Designing an antibody against a DUF6894 domain-containing protein

The starting design is an antibody Fv with these heavy and light chains: VH: QVQLVQSGAEVKKPGSSVKVSCKASGGSFHIATWGWVRQAPGQGLEWVGSVIPVLGTANYARKFQGRVTITADKSSNIAYMELTSLRFEDTAVYYCARHSLFILPNEDGHIDDDGIVWGQGTTVTVSS VL: QSALTQPPSASGSPGQSVTISCTGTYNDVGNLDYVSWYQQHAGKVPKLMIFEPGIRISGVPDRFSGSKSGNTASLTVSGLQAEDEADYYCSSLAGFRGREVFGGGTKLTVL

It sits against a DUF6894 domain-containing protein from Aurantimonadaceae: MARYFFDVQDGPDFVKDEDGHDCAAISDVRIAAMKALPAMIGARIPDGDGYRVSVIVRDDEDHAIYRASLTLESTWLSNRDGQ

Every structure and binding effect described here is computed rather than measured. Residues are numbered sequentially along each chain.

The third heavy-chain loop places Phe102 against a hydrophobic patch spanning the target's strands and helix, including Phe6, Val8, Ala33 and Ala36. Heavy Leu104 lies nearby, against target Phe6, His21 and Cys23. Heavy Ile31 touches target Asp17, and heavy Leu55 meets target Asp10 and Met40. Light Asp33, Tyr34 and Glu52 gather around target Lys35, with Glu52 forming a salt bridge.

1. What happens with heavy Ile31Thr, Leu101Tyr and Leu104Phe plus light Glu52His? Predicted affinity decreases sharply. No reliable pose emerges, so only the old contacts offer clues. Histidine removes the negative charge paired with target Lys35, and the aromatic rings may crowd the surface where the leucines fit. The starting design remains the current lead.

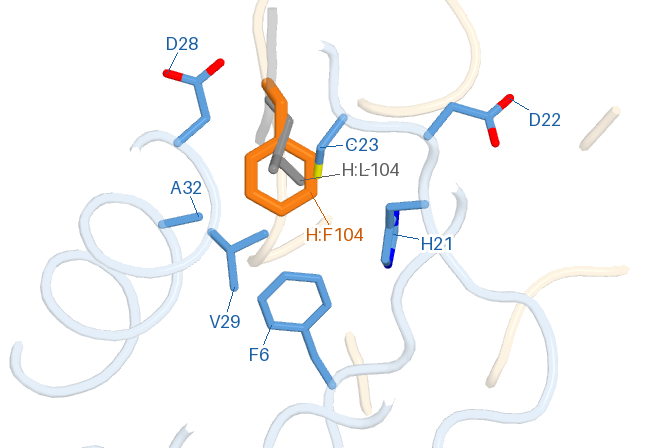
Heavy Leu104Phe near target Phe6, His21 and Cys23, with the old side chain gray, the new one orange and target residues blue. Dashes in these pictures mark polar contacts in a single prediction; the discussion ignores those that don't recur across predictions.

2. How do heavy Ile31Leu and Leu55Val fare? The design is predicted to bind better. Heavy Leu31 keeps target Asp17 and also reaches Val8 and Val15. Heavy Val55 retains target Asp10 and Met40, while its backbone gains a hydrogen bond to target Arg44. These gains plausibly outweigh the loss of heavy Phe102's contact with target Met40 and light Tyr34's hydrogen bond to target Lys35. Neither mutation can be credited alone, and both enter the current lead.

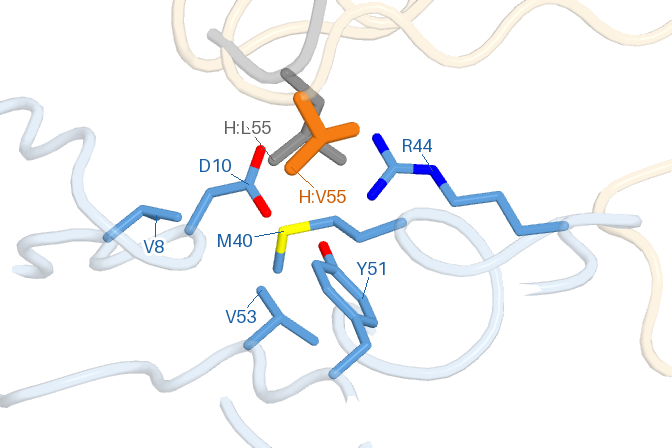
Heavy Leu55Val beside target Asp10, Met40 and Arg44.

3. What follows from heavy Leu104Tyr with light Gly98Ile? The pair is expected to reduce affinity greatly. The tyrosine hydrogen-bonds to the backbone of target His21 but gives up Asp28 and Val29, while the isoleucine reaches target Gly42. Heavy Pro105 also leaves target Asp28, and hydrogen bonds to target Arg44 and Lys35 disappear, suggesting that the added bulk unsettles the wider fit.

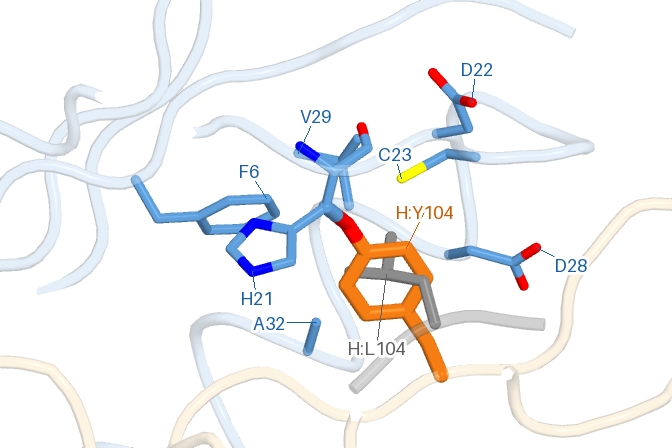
Heavy Leu104Tyr among target Phe6, His21 and Asp28.

4. What about heavy His30Ile, Val55Tyr and Glu107Tyr with light Tyr34Asp? They are predicted to impair binding severely. Heavy Tyr55 hydrogen-bonds to the target backbone from Ala39 to Gly42, but heavy Thr57 loses its bonds to target Met40 and Arg44, and light Asp34 lets go of target Lys35. Heavy positions 30 and 107 keep their partners. New hydrogen bonds apparently need not repay what they displace.

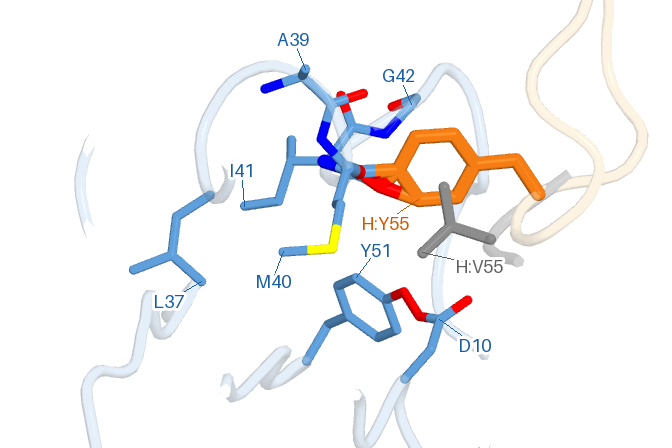
Heavy Val55Tyr near target Asp10 and Ala39 to Gly42.

5. How does the current lead respond to heavy Val55Phe and Phe102His? Predicted affinity decreases steeply, and the pose becomes uncertain. Heavy Phe102 normally covers nonpolar target side chains, which a smaller, polar histidine probably suits poorly. The larger ring at heavy position 55 may also contribute.

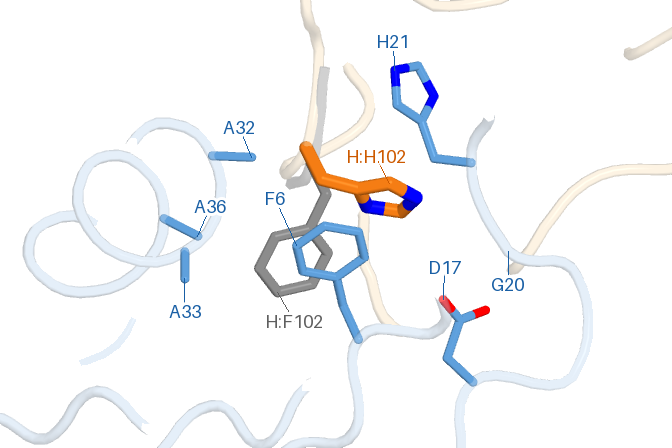
Heavy Phe102His near target Phe6, Ala33 and Ala36.

6. What do heavy Thr57Arg and Glu107Ser do? Predicted affinity is about unchanged, so neither is kept. The arginine hydrogen-bonds to the backbone of target Met40 and Ile41 and rests against Gly42, but brings its positive charge close to target Arg44. The serine only grazes target Met1, which the glutamate contacts. Gains and costs may cancel.

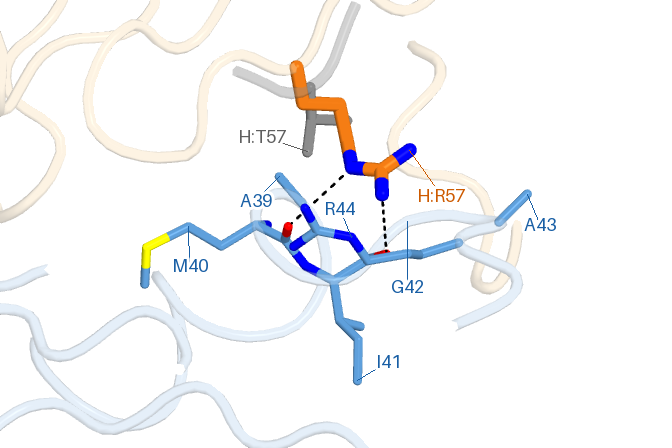
Heavy Thr57Arg beside target Met40, Ile41 and Arg44.

7. What if leucines and isoleucines are exchanged through heavy Leu31Ile, Ile52Leu, Leu101Ile and Leu104Ile? The design is predicted to bind far worse. Heavy Ile31 scarcely reaches target Val8 and Val15, heavy Ile104 loses target Asp28 and Val29, and heavy Thr57 loses its hydrogen bonds. Heavy Leu52 and Ile101 still meet the target helix. Since these residues are isomers, branching seems to matter even when size is constant.

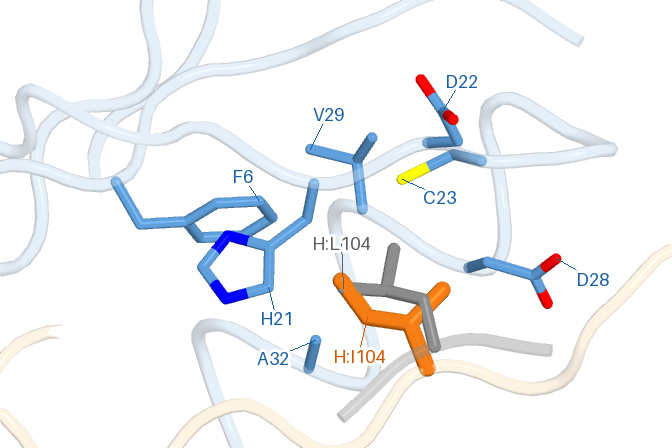
Heavy Leu104Ile with target Phe6, Asp28 and Val29.

8. Where do heavy Leu31Met, Phe102His and Leu104Ser plus light Asp33Tyr take the design? They are expected to reduce affinity markedly. There is no dependable pose to inspect, but making heavy positions 102 and 104 polar together plausibly strips the hydrophobic cover from target Phe6.

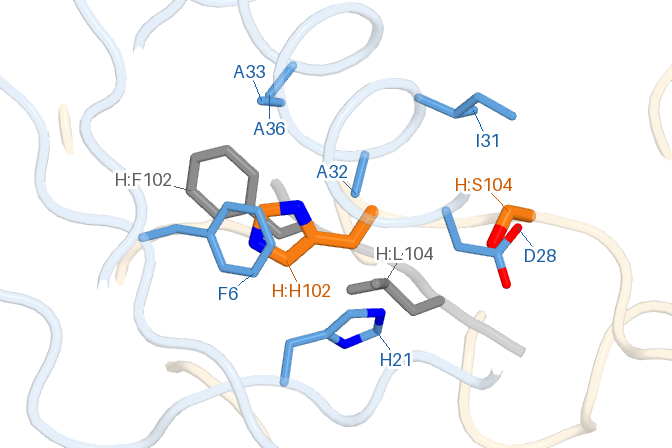
Heavy Phe102His and Leu104Ser near target Phe6, His21 and Ala32.

9. What comes of heavy Gly27Asn, Val54Leu, Gly56Asn and Pro105His? Predicted affinity decreases greatly. Neither asparagine finds a firm partner, and the leucine merely keeps target Val8 and Val15. The histidine only brushes target Asp28, where the proline rests. Heavy Leu31 also loses target Val15, and heavy Thr57 its bond to target Arg44, so scattered losses may add up.

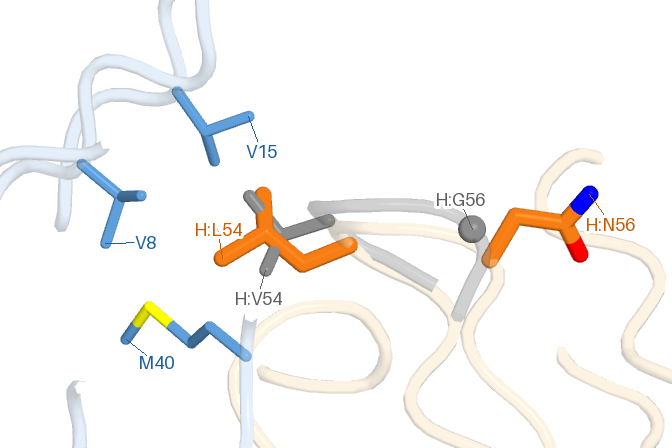
Heavy Val54Leu and Gly56Asn near target Val8, Val15 and Met40.

10. What is the effect of heavy Phe102Tyr with Ile103Leu? The pair is predicted to impair binding strongly. The tyrosine gains target His21 but loses Val8 and Ala33, while heavy position 103 has little contact before or after. A hydroxyl ill suited to the nonpolar patch is the likelier cause, although the trial does not isolate it.

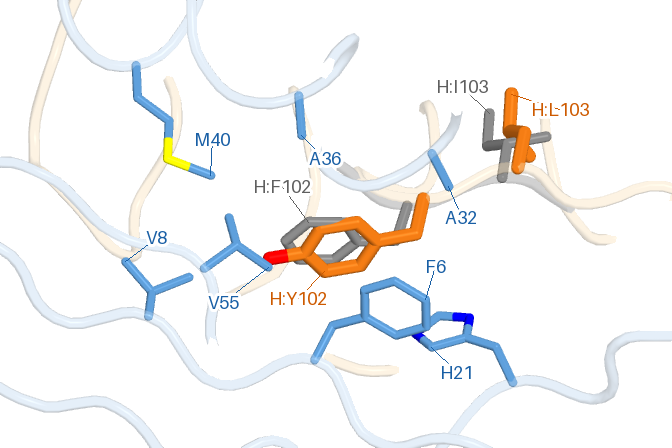
Heavy Phe102Tyr and Ile103Leu with target Phe6, Val8 and His21.

11. How do heavy His30Ile and Leu104Thr combine with light Arg97Tyr and Gly98Met? The design is predicted to bind about as well, and the current lead stands. The threonine loses much of the leucine's packing but hydrogen-bonds to the backbone of target Asp22. Light Tyr97 meets target Pro38, and light Met98 meets target Gly42 and Ala43, perhaps compensating. Heavy Ile30 keeps target Val15.

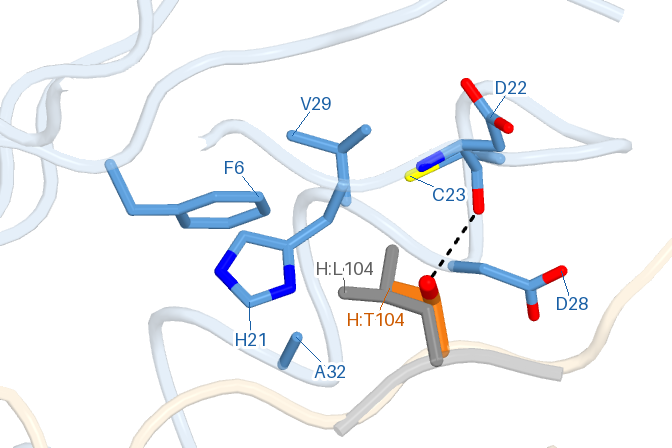
Heavy Leu104Thr beside target Asp22, Cys23 and Asp28.

12. What changes with light Tyr34Ile and Phe96Leu? Predicted affinity holds roughly steady, and neither is adopted. Light position 34 loses target Lys35, while light position 96 stays at the fringe near target Gly42. Both rings therefore appear dispensable in this setting.

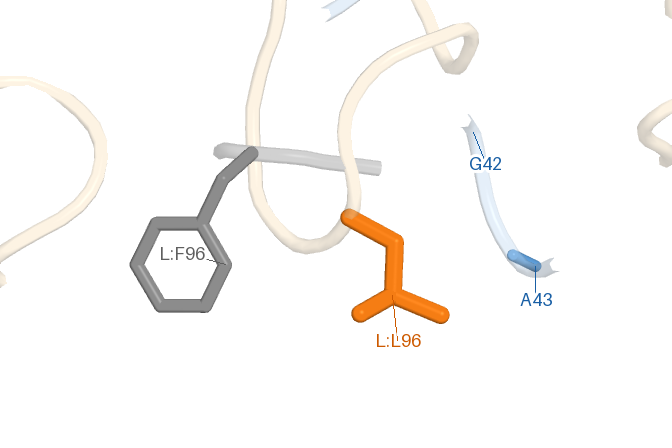
Light Phe96Leu near target Gly42 and Ala43.

13. What results from heavy Leu31Ile, Phe102Tyr and Pro105Tyr with light Gly98Leu? This variant is predicted to bind much worse. Heavy Ile31 keeps only target Val8, heavy Tyr102 again loses target Val8 and Ala33, and heavy Tyr105 merely skims target Asp28. Light Leu98 gains packing around target Gly42, apparently too little to compensate.

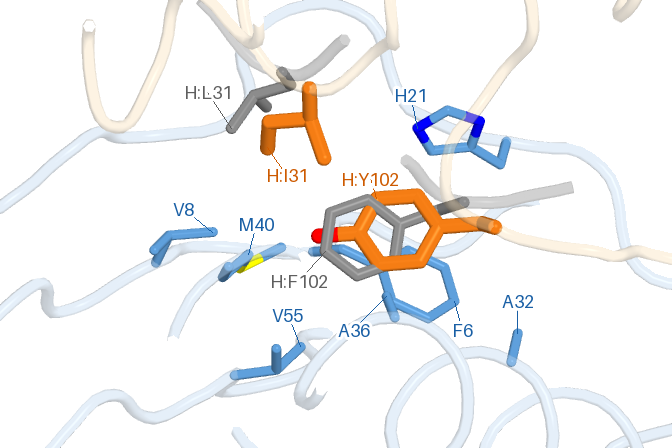
Heavy Phe102Tyr and Leu31Ile with target Phe6, Val8 and His21.

14. And heavy Leu31Phe, Val55His, Phe102Tyr and Asn106Met? A large decrease in affinity is predicted. Without a trustworthy pose, the contacts cannot explain it, though the mutations alter both positions changed in trial 2 and again add a hydroxyl at heavy position 102.

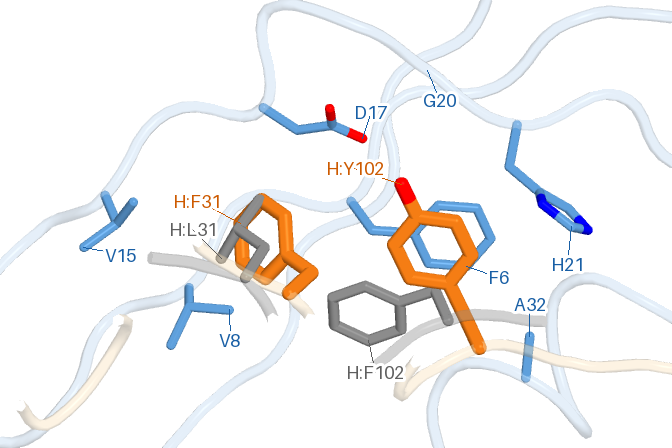
Heavy Phe102Tyr and Leu31Phe near target Phe6, Val8 and Val15.

15. How do heavy Thr57Phe, Phe102Tyr and Ile103Trp behave with light Tyr34Asp? They are expected to reduce affinity sharply. The pose shifts, and heavy Tyr102 and Leu104 both leave target Phe6. Heavy Phe57 lies against target Gly42 and Arg44 without the threonine's hydrogen bonds. Heavy Trp103 only grazes target Lys35, and light Asp34 loses it. The hydrophobic center of the interface seems to come unseated.

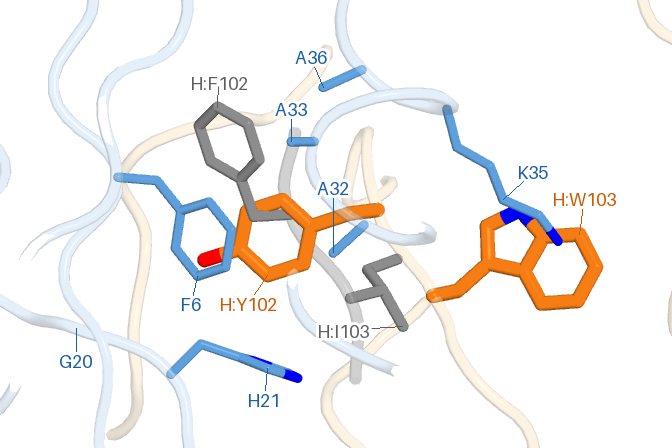
Heavy Phe102Tyr and Ile103Trp near target His21, Ala32 and Lys35.

16. What happens with heavy His30Lys, Thr57Arg and Ile116Val plus light Arg99Val? Predicted affinity increases, and all four mutations join the current lead. Heavy Lys30 keeps target Val15. Heavy Arg57 trades the threonine's hydrogen bonds for one to the backbone of target Ala39 and rests on Gly42, despite nearby target Arg44. Light Tyr34 regains its bond to the backbone of target Lys35. Neither heavy position 116 nor light position 99 steadily touches the target before or after, and Thr57Arg also appears in neutral trial 6, so the contacts leave the source of the gain unclear.

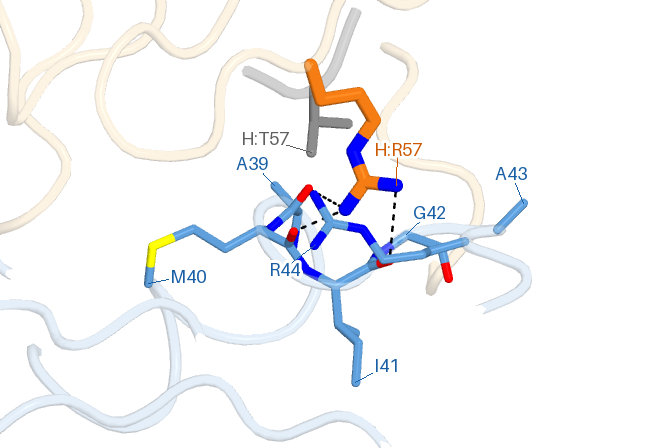
Heavy Thr57Arg beside target Ala39, Gly42 and Arg44.

The best design overall comes from trial 16 and is predicted to bind better than the start, with a confidently modelled interface. It carries heavy His30Lys, Ile31Leu, Leu55Val, Thr57Arg and Ile116Val, and light Arg99Val: VH: QVQLVQSGAEVKKPGSSVKVSCKASGGSFKLATWGWVRQAPGQGLEWVGSVIPVVGRANYARKFQGRVTITADKSSNIAYMELTSLRFEDTAVYYCARHSLFILPNEDGHIDDDGVVWGQGTTVTVSS VL: QSALTQPPSASGSPGQSVTISCTGTYNDVGNLDYVSWYQQHAGKVPKLMIFEPGIRISGVPDRFSGSKSGNTASLTVSGLQAEDEADYYCSSLAGFRGVEVFGGGTKLTVL

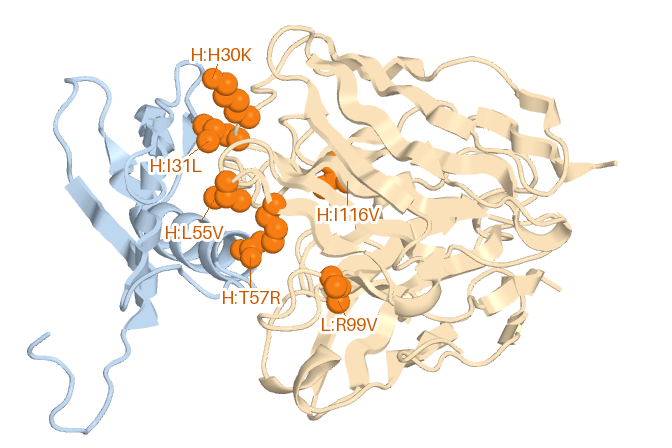
The whole final complex, with the target pale blue, the binder pale orange and side chains that differ from the start as orange spheres.

What does this target want from a binder? Because every trial combines mutations, the preferences are inferred. The predictions favor phenylalanine at heavy 102, against the nonpolar patch around target Phe6 and Val8. Leucine suits heavy 104, although threonine is tolerated alongside other mutations. They also favor leucine at heavy 31, spanning target Val8, Val15 and Asp17, a compact valine at heavy 55, and proline at heavy 105 against target Asp28. Heavy 57 suits a hydrogen-bond donor, threonine or arginine, facing the backbone at the target helix's end. Light Glu52 supplies a negative partner for target Lys35.

The predictions argue against histidine or tyrosine at heavy 102, aromatic rings at heavy 55, 104 and 105, and treating isoleucine as interchangeable with leucine. Overall, they favor closely fitted hydrophobic side chains over added bulk, even when that bulk brings new contacts.